# Reading a nanobody interface edit by edit: carboxymuconolactone decarboxylase family protein

The target is a carboxymuconolactone decarboxylase family protein from Actinomycetes, and the binder is a nanobody. Residues are numbered sequentially along each chain shown.

Target sequence: MDADRSERLGDIADDQLTDTQRTAIQRIVSGPRGGIAGPFVPLLRSPDLMNHLQAVGAFLRFQSSLPSQAIEVAVLAVARHWDQQFEWGHHHPLAVESGVPLSVIDEIEQRQRPTSGPEALAVTWDCATMMLDTGELDDATYDAGLAVLTEQGLVELIVTVGYYTTLAFVMNVAHTPAPPGPRLTIDRPSRARLCTNFGR

Starting nanobody, the first baseline: QVQLVESGGGLVQAGGSLRLSCAASGITVEYYNMGWYRQAPGKERELVAGILPGHTITYYADSVKGRFTISRDNAKNTVYLQMNSLKPEDTAVYYCAASKYDNGEKRYWGQGTQVTVSS

This is the structural model for those sequences.
């Protein structure tokens, strides 16, 4: 949508990096992520917070009780909801590698319940999108989530949706450039442009 | 197919300088976490320097900070390590590495180039 917007909270010159920022970078690089990109560039402005968020994200990505397919479906649902191009472009190939069918990814992009794949992924999508739309789960969706994901999996899904929403906010405010690769089709106006002072 | 080819290693006296190059194919260095690692005999491979994808933010091991500089030339698809004020402790095989952020521990490695610093 705004592909050419100037990045905010982007590069930091080497002579302006603090020792705390350098230490935070080294901690992430030495960990399971293997590098830094995306939301961690703006987050460098708060390096201690960055490291706490990194630790949560590493757990969700590499140590969750959820299958990788369920994590990736949830992340793609968050990216579609917030029109977040970095999250979409980064996670689309990860979802494919984890075994999420392309038809499921296409349904998510079109804001449709992914009925072309395993029911567990459709239930995951139901939970993620209801939380994004309403901030809660109704009884039927909660019961379906428990049945498919267990209590531990459902808690980890809730945190996944919130975590990637946090990253989507960071990157949308920072105008973080998307990686090369798959892009969301922009199918509606920017929410910020729809929020006007008119009629307040 | 990803290939990383290091060059520029050699023998140098303490206090001297070397510039290592890493020519990449099969990836675009601008969009990967590019870094240099080194391994001395009997030691584990350790991070030396890295540069963030899509940005100019760099990071260094404490042992080389202020002496080594990593840089990237996107047009040549090449990453460099300028090594100044070399010490015998810098003697190692130096490896170029590339990884995609948040893709597990999957890294591509070059074959390495020997750097030997004589006292």
């Amino acid at each position: 949508m705004d592909a050419d917007r100037s990045e905010r909270l982007g590069d930091i010159a080497d002579d302006q990096l603090t020792d705390t920022q350098r230490t935070a970078i080294q901690r992430i690089v030495s960990g399971p992520r293997g590098g830094i990109a995306g939301p961690f560039v703006p987050l460098l402005r708060s390096p201690d917070l960055m490291n706490h968020l990194q630790a949560v994200g590493a757990f969700l990505r590499f140590q969750s009780s959820l299958p990788s397919q369920a994590i990736e479906v949830a992340v793609l649902a968050v990216a579609r909801h917030w029109d977040q191009q970095f999250e979409w472009g980064h996670h689309h190939p990860l979802a494919v590698e984890s075994g999420v069918p392309l038809s499921v990814i296409d349904e998510i992009e079109q804001r449709q319940r992914p009925t072309s794949g395993p029911e567990a992924l459709a239930v995951t999508w139901d939970c993620a999108t209801m939380m994004l739309d309403t901030g809660e789960l109704d009884d039927a969706t909660y019961d379906a989530g428990l049945a498919v994901l267990t209590e531990q999996g459902l808690v980890e899904l809730i945190v996944t949706v919130g975590y990637y929403t946090t990253l989507a906010f960071v990157m949308n405010v920072a105008h973080t450039p998307a990686p090369p690769g798959p892009r969301l089709t922009i199918d509606r106006p920017s929410r910020a442009r729809l929020c006007t002072n008119f009629g307040r | 197919q990803v290939q990383l080819v290091e060059s520029g290693g050699g023998l140098v006296q303490a206090g001297g300088s070397l510039r290592l190059s890493c020519a990449a194919s099969g990836i675009t260095v601008e969009y990967y976490n590019m870094g240099w690692y080194r391994q001395a005999p009997g030691k584990e491979r350790e991070l030396v320097a890295g540069i963030l994808p899509g940005h100019t933010i760099t990071y260094y091991a404490d042992s080389v900070k202020g002496r080594f500089t990593i840089s990237r030339d996107n047009a040549k698809n090449t990453v460099y390590l300028q090594m100044n004020s070399l010490k015998p402790e810098d003697t190692a095989v130096y490896y170029c590495a590339a990884s995609k952020y948040d893709n597990g521990e999957k890294r591509y490695w070059g074959q390495g180039t020997q750097v030997t610093v004589s006292s």

Everything below, structures and outcomes alike, was computed by predictive models; nothing was measured in an assay.

## Glycine 54 to methionine

Gly54 sits in CDR2 of the nanobody and made no steady contact with the target. Replacing it with methionine was predicted to improve binding by a large margin, and this variant became the baseline. Met54 lay against the target's Pro177, Ala178 and Pro179. The likely reason is that a long, nonpolar side chain covered a nonpolar patch that glycine left bare.

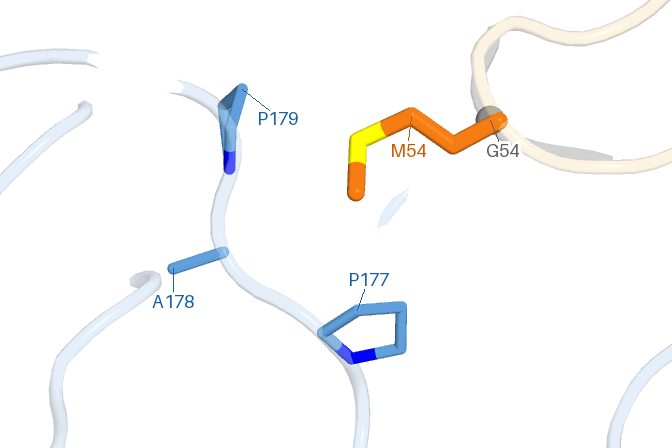
Close-up of glycine 54 to methionine with the target's Pro177, Ala178 and Pro179; the old side chain is gray, the new one orange and the target's residues blue. In every panel, a dashed line is a polar contact in that particular model; the discussion ignores those that don't recur across predictions.

## Threonine 58 to isoleucine, with tyrosine 59 to proline

Both residues are in CDR2. Thr58 only grazed the target's Asp14, Leu17 and Arg22, while Tyr59 packed against its Ile25 and Val29. Together the edits were predicted to be severely damaging, and the baseline stood. The model could not place this variant with confidence, so there are no new contacts to interpret. Loss of the tyrosine's aromatic surface may have contributed, but the pair cannot be separated.

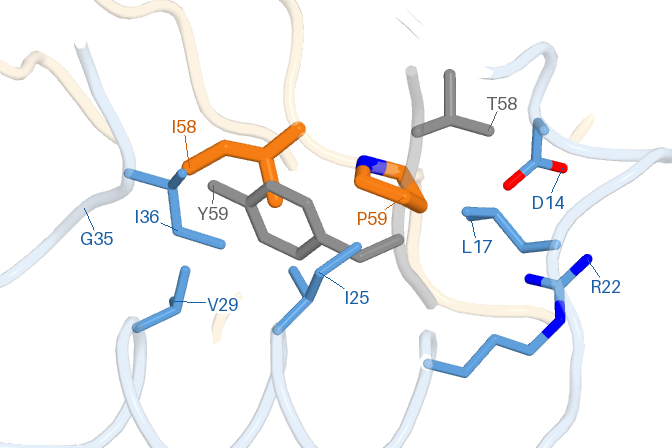
Close-up of threonine 58 to isoleucine and tyrosine 59 to proline, with the target's Asp14, Leu17, Arg22, Ile25, Val29, Gly35 and Ile36.

## Proline 53 to isoleucine, with threonine 56 to serine

In CDR2, Pro53 packed on the target's Ala37. Thr56 held the target's Asp11 through a backbone hydrogen bond, a side-chain hydrogen bond and packing. The double edit was predicted to impair binding, so the baseline was kept. Ile53 still met Ala37, and Ser56 kept both hydrogen bonds but not the packing, perhaps because serine lacks threonine's methyl group. Neighboring Ile57 also lost its backbone hydrogen bond to Asp11.

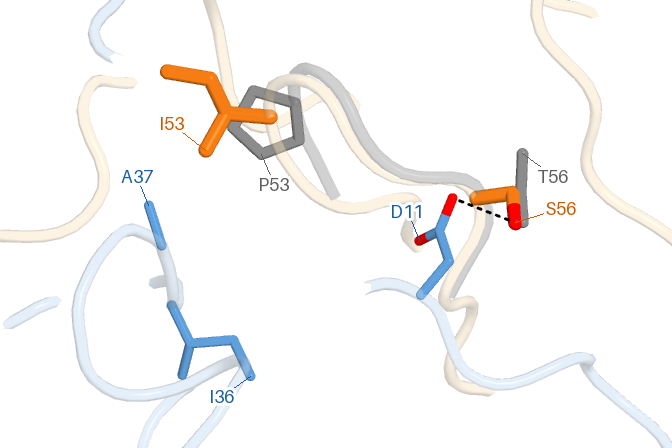
Close-up of proline 53 to isoleucine and threonine 56 to serine, with the target's Asp11, Ile36 and Ala37.

## Proline 53 to alanine

This variant changed Pro53 alone, again testing its packing on the target's Ala37. A plain loss was predicted, and the baseline did not change. Ala53 made no steady contact, probably because its side chain is smaller. Arg107 in CDR3 also lost a hydrogen bond to the backbone of the target's Gly34.

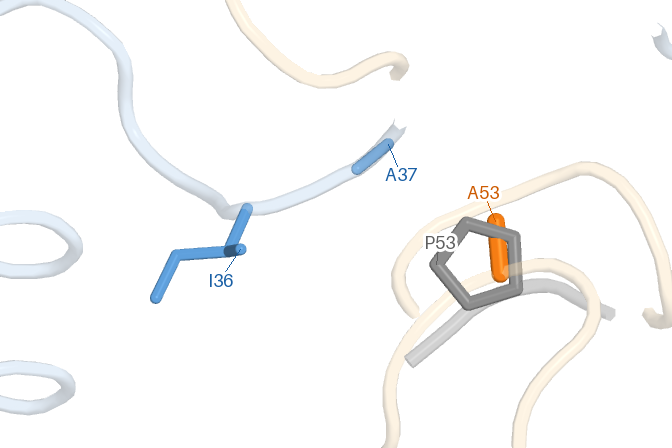
Close-up of proline 53 to alanine with the target's Ile36 and Ala37.

## Histidine 55 to glutamine

His55, in CDR2, hydrogen-bonded to the target's Glu7 and packed on Glu7, Asp11, Val41 and Pro177. Glutamine here was predicted to impair binding, and the baseline carried on unchanged. Gln55 kept the bond to Glu7 and added one to the backbone of Asp11, but lost the packing on Glu7 and Pro177. The extra hydrogen bond apparently did not make up for the missing aromatic ring.

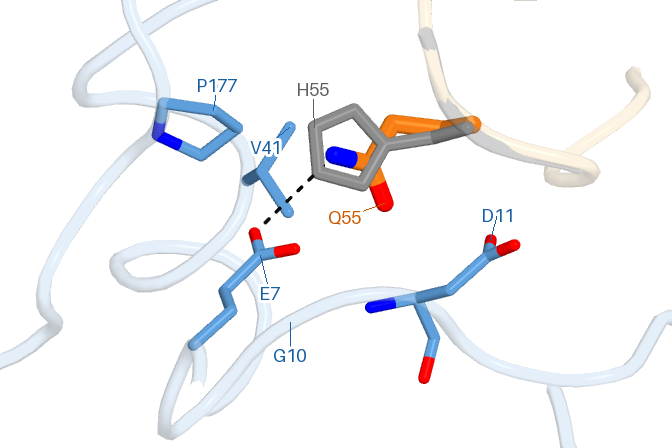
Close-up of histidine 55 to glutamine with the target's Glu7, Gly10, Asp11, Val41 and Pro177.

## Methionine 54 to tryptophan, with threonine 56 to proline

Met54 covered the target's Pro177, Ala178 and Pro179, and Thr56 bonded to and packed on its Asp11. The combination was predicted to be badly damaging, leaving the baseline in place. Trp54 found other partners: the target's Ala37, Phe86, Pro179 and Pro180. Pro56 still packed on Asp11 but lost both hydrogen bonds, and its side chain has no polar group with which to replace the one Thr56 had made. That may explain part of the loss, though tryptophan's share is unknown.

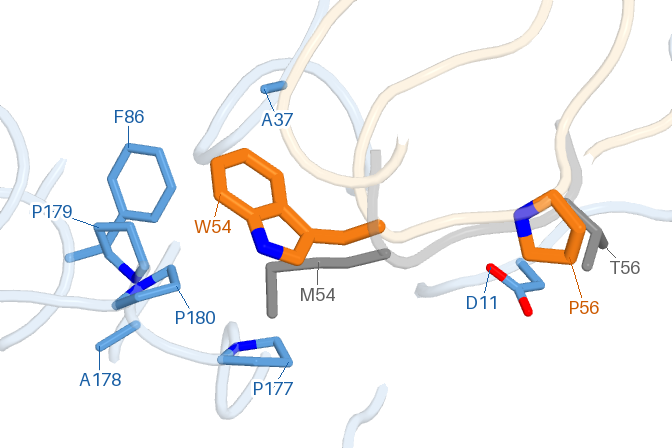
Close-up of methionine 54 to tryptophan and threonine 56 to proline, with the target's Asp11, Ala37, Phe86, Pro177, Ala178, Pro179 and Pro180.

## Aspartate 102 to tryptophan

Asp102, in CDR3, formed salt bridges with the target's Arg33 and Arg61, and also packed on Arg33 and shared a backbone-to-backbone hydrogen bond with it. Tryptophan was predicted to be tolerated, with binding about level, so the baseline was retained. Trp102 packed on the target's Arg33 and His90 and hydrogen-bonded to His90. Aromatic contact may have offset the lost charge pairing.

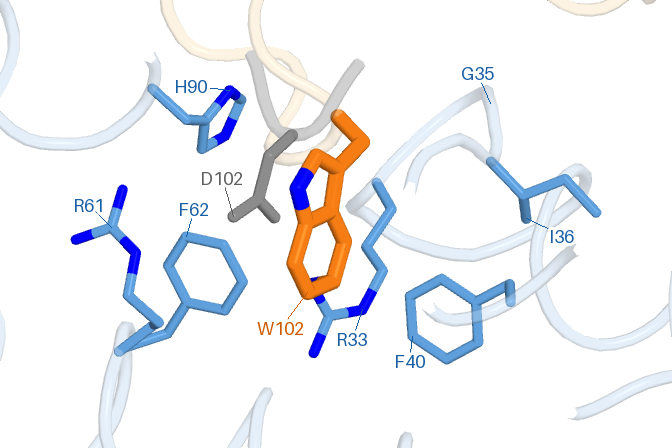
Close-up of aspartate 102 to tryptophan with the target's Arg33, Gly35, Ile36, Phe40, Arg61, Phe62 and His90.

## Proline 53 to tyrosine, with methionine 54 to glutamate

These CDR2 neighbors packed on the target's Ala37 (Pro53) and on its Pro177, Ala178 and Pro179 (Met54). Changing both brought a large predicted loss, and the baseline held. The nanobody shifted on the target; Tyr53 made no steady contact, and Glu54 only skimmed Asp11 and Ala37. Glutamate's negative charge is a poor match for a nonpolar patch, which may be part of the cause.

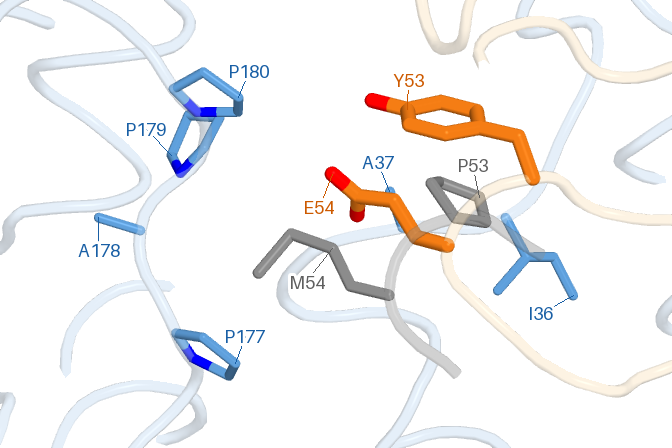
Close-up of proline 53 to tyrosine and methionine 54 to glutamate, with the target's Ile36, Ala37, Pro177, Ala178, Pro179 and Pro180.

## Methionine 54 to glycine, with serine 99 to glycine

This variant returned position 54 to its starting residue, removing the packing on Pro177, Ala178 and Pro179. It also trimmed Ser99, a CDR3 residue in marginal contact with the target's Gly34. Binding was predicted to be far weaker, and the baseline remained. Neither glycine made steady contact, and backbone hydrogen bonds from Ile57 to Asp11 and between Gly104 and the target's Arg33 disappeared. The loss of methionine's nonpolar surface fits the first variant, but serine's part is unresolved.

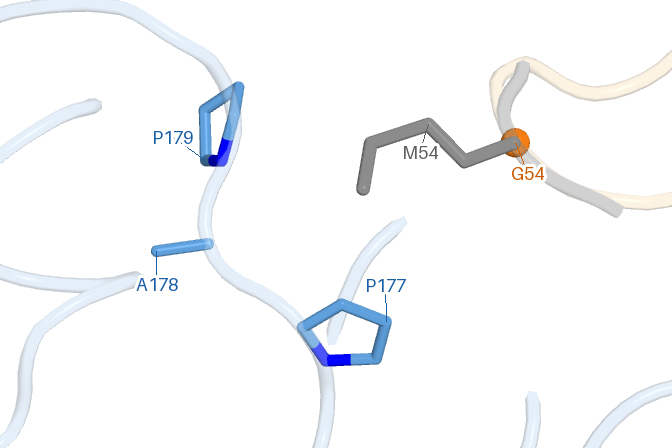
Close-up of methionine 54 to glycine with the target's Pro177, Ala178 and Pro179.

## Leucine 52 to isoleucine

Leu52, in CDR2, packed on the target's Ile36. Isoleucine at this position was predicted to be advantageous, a plain gain, and the variant became the new baseline. Ile52 packed on the same residue, and no other contact changed. The contacts therefore don't explain the improvement.

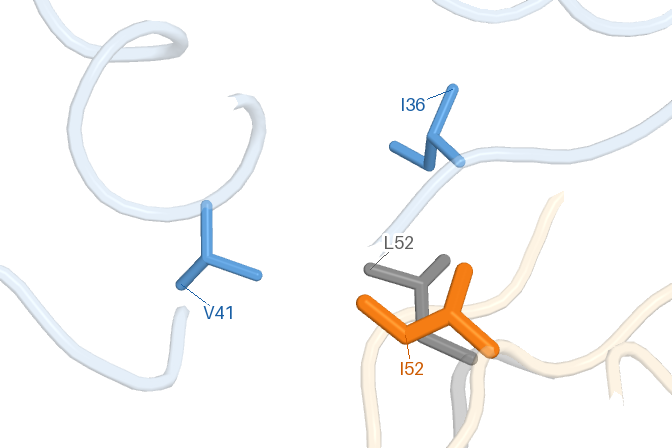
Close-up of leucine 52 to isoleucine with the target's Ile36 and Val41.

## Threonine 56 to tyrosine, with serine 99 to asparagine

Thr56 still had its two hydrogen bonds to, and packing on, the target's Asp11; Ser99 made only slight contact with Gly34. The pair was predicted to improve binding plainly, and it was carried forward as the baseline. Tyr56 kept the backbone bond and the packing but gave up the side-chain bond. Asn99 hydrogen-bonded to the backbone of Gly34, as its polar side chain allows. Elsewhere, Tyr101 gained a backbone-to-backbone bond with the target's Gly35, and Asp102 a bond to His90. Which edit deserves the credit is unknown.

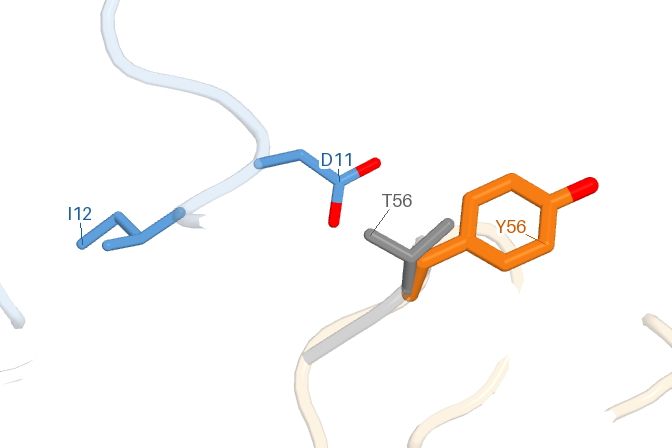
Close-up of threonine 56 to tyrosine with the target's Asp11 and Ile12.

## Tyrosine 31 to phenylalanine

Tyr31, in CDR1, packed on the target's Pro180. Removing its hydroxyl was predicted to leave binding about the same, so the baseline was not replaced. Phe31 packed on the same proline, which suggests that the ring matters here more than the hydroxyl.

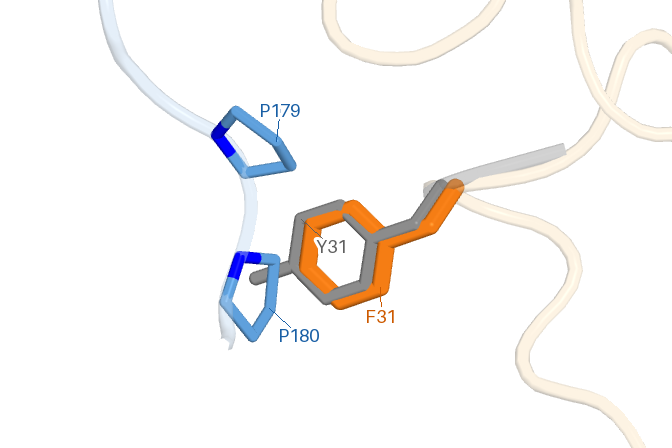
Close-up of tyrosine 31 to phenylalanine with the target's Pro179 and Pro180.

## Tyrosine 101 to arginine

Tyr101, in CDR3, packed on the target's Gly35, Ile36, Ala37, Phe40, Phe86 and His90, and shared a backbone-to-backbone hydrogen bond with Gly35. Arginine was predicted to be highly damaging, and the baseline stayed. Arg101 packed only on His90, and Asn99 lost its bond to Gly34. A charged side chain probably suits this largely nonpolar, aromatic surface poorly.

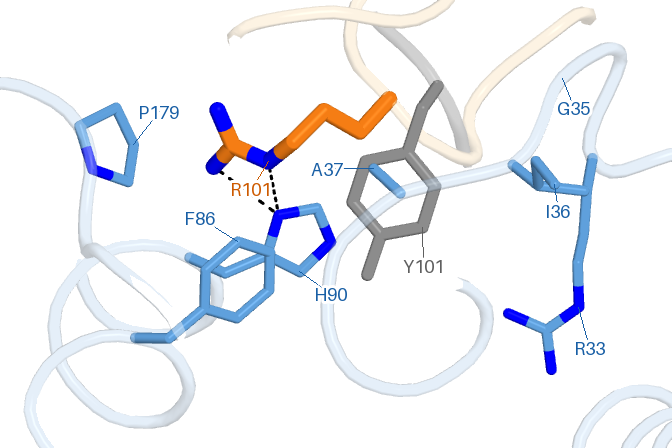
Close-up of tyrosine 101 to arginine with the target's Arg33, Gly35, Ile36, Ala37, Phe86, His90 and Pro179.

## Arginine 107 to glutamine

Arg107, near the end of CDR3, made only a glancing contact with the target's Gly34. Glutamine was predicted to impair binding, and the baseline was kept. Gln107 made no steady contact, while backbone-to-backbone hydrogen bonds disappeared between Tyr101 and Gly35 and between Asn103 and the target's Arg33. Why this edit would disturb them is not clear from the contacts.

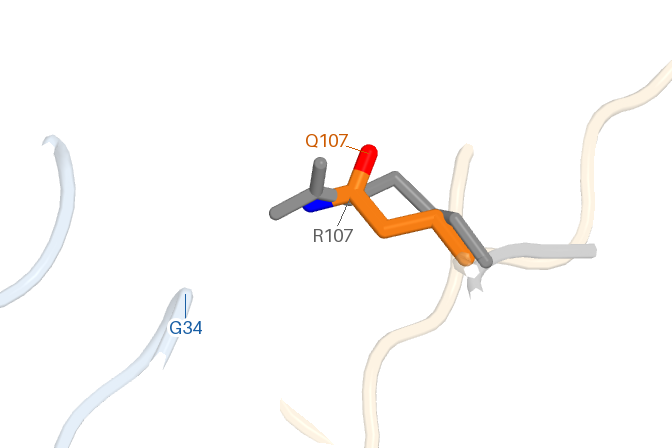
Close-up of arginine 107 to glutamine with the target's Gly34.

## Isoleucine 52 to glutamine, with tyrosine 101 to phenylalanine

Ile52 packed on the target's Ile36, and Tyr101 covered its broad patch from Gly35 to His90. Together these edits were predicted to bring a plain loss, and the baseline went on unaltered. Gln52 still packed on Ile36 and hydrogen-bonded to its backbone. Phe101 kept the packing and added Arg33, but the backbone bond with Gly35 was gone, as was Pro53's contact with Ala37. Polar glutamine may fit less well beside isoleucine, but the two effects cannot be separated.

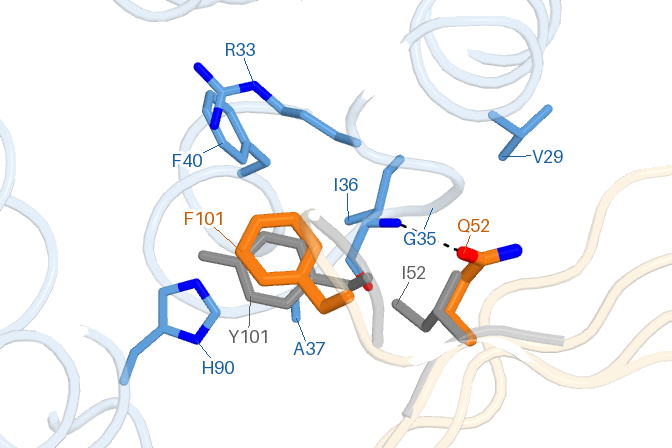
Close-up of isoleucine 52 to glutamine and tyrosine 101 to phenylalanine, with the target's Val29, Arg33, Gly35, Ile36, Ala37, Phe40 and His90.

## Asparagine 33 to histidine, with histidine 55 to arginine

Asn33, in CDR1, hydrogen-bonded to the backbone of the target's Gly34, and His55 bonded to Glu7 and packed around it. The double edit was predicted to impair binding severely, so the baseline persisted. His33 packed on Gly35 without the hydrogen bond. Arg55 formed a salt bridge with Glu7 but no longer packed on Glu7 or Pro177. Opposite charge alone evidently did not rescue the pair.

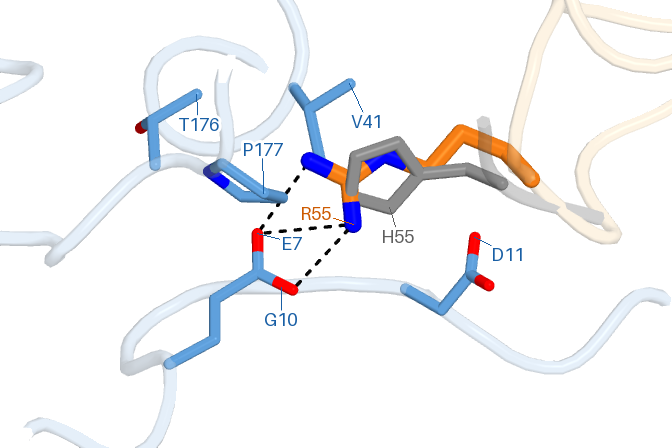
Close-up of histidine 55 to arginine with the target's Glu7, Gly10, Asp11, Val41, Thr176 and Pro177.

## Tyrosine 31 to asparagine

Here Tyr31, packed on the target's Pro180, was replaced by a small polar residue. The predicted loss was large, and the baseline was unchanged. Asn31 still touched Pro180, but Met54 lost its contact with Pro177. Asparagine has no aromatic ring to lay against proline, a likely reason given that phenylalanine was tolerated.

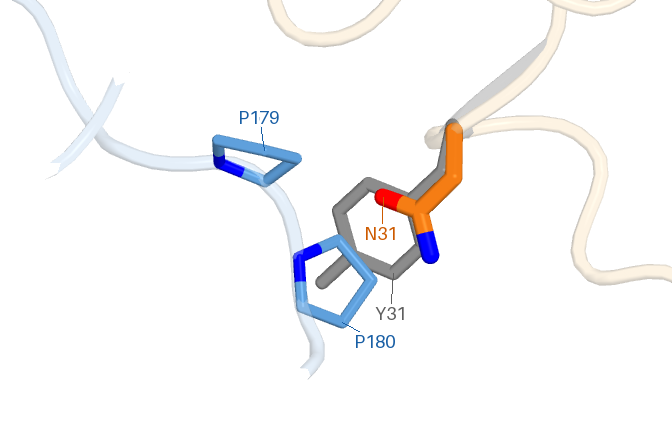
Close-up of tyrosine 31 to asparagine with the target's Pro179 and Pro180.

## Proline 53 to histidine, with tyrosine 101 to tryptophan

Pro53 packed on the target's Ala37, and Tyr101 on the patch from Gly35 to His90. The two edits were predicted to be greatly damaging, and the baseline was retained. His53 kept its contact, and Trp101 kept the packing, added Arg33 and hydrogen-bonded to the backbone of Gly35. Met54, however, lost all three of its partners. Tryptophan's extra bulk may have disturbed the fit, though histidine could equally be involved.

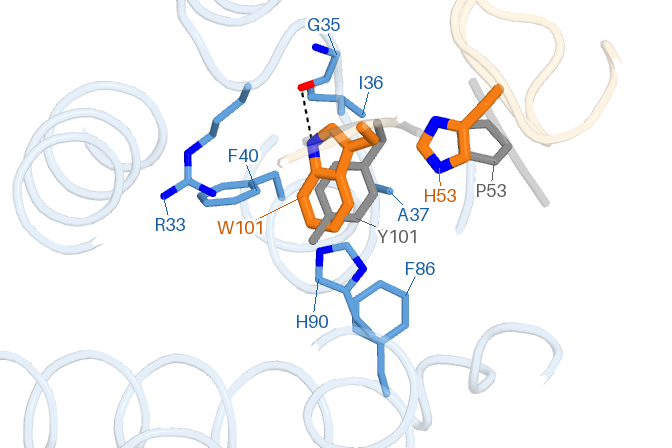
Close-up of proline 53 to histidine and tyrosine 101 to tryptophan, with the target's Arg33, Gly35, Ile36, Ala37, Phe40, Phe86 and His90.

## The final design

The best design overall carries isoleucine 52, methionine 54, tyrosine 56 and asparagine 99, and its predicted gain over the starting nanobody is large.

Final nanobody: QVQLVESGGGLVQAGGSLRLSCAASGITVEYYNMGWYRQAPGKERELVAGIIPMHYITYYADSVKGRFTISRDNAKNTVYLQMNSLKPEDTAVYYCAANKYDNGEKRYWGQGTQVTVSS

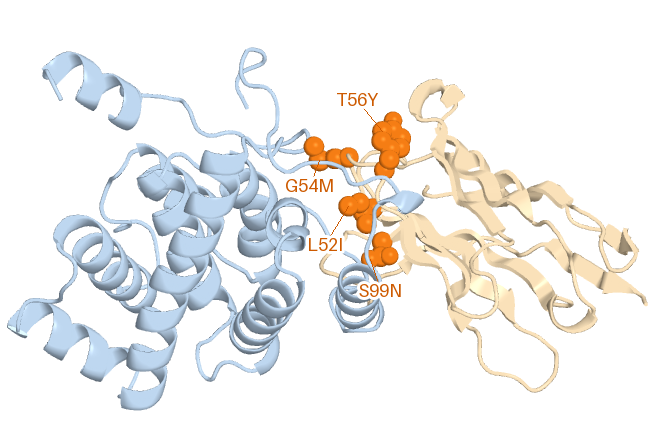
The whole final complex, with the target pale blue, the binder pale orange and the side chains that differ from the start shown as orange spheres.

## What this target wants from a binder

The predictions favor a nonpolar CDR2 tip. Methionine at 54 is the best supported choice, facing the target's Pro177, Ala178 and Pro179; glycine leaves that patch open, and glutamate and tryptophan fared badly, though always alongside another edit. Proline at 53 is worth keeping: alanine alone was worse, and every larger replacement lost in combination. Isoleucine is preferred over leucine at 52, for reasons the contacts do not show.

Around the target's Glu7 and Asp11, histidine at 55 is favored over glutamine, and arginine failed in a pair despite its salt bridge. Tyrosine at 56 and asparagine at 99 improved the design together, so neither is proven alone.

An aromatic residue is favored at 31, against Pro180, with or without a hydroxyl. At 101, tyrosine serves the patch formed by the target's Ile36, Ala37, Phe40, Phe86 and His90; arginine is to be avoided, while phenylalanine and tryptophan were tested only in losing pairs. Position 102 is more forgiving, accepting aspartate or tryptophan. Arginine at 107 is better left alone, even though its direct contact is slight.

More broadly, the predictions caution against putting charge or extra polarity on the nonpolar patches, and against judging an edit by its own new contacts: several variants gained a hydrogen bond or salt bridge and were still predicted to bind less well.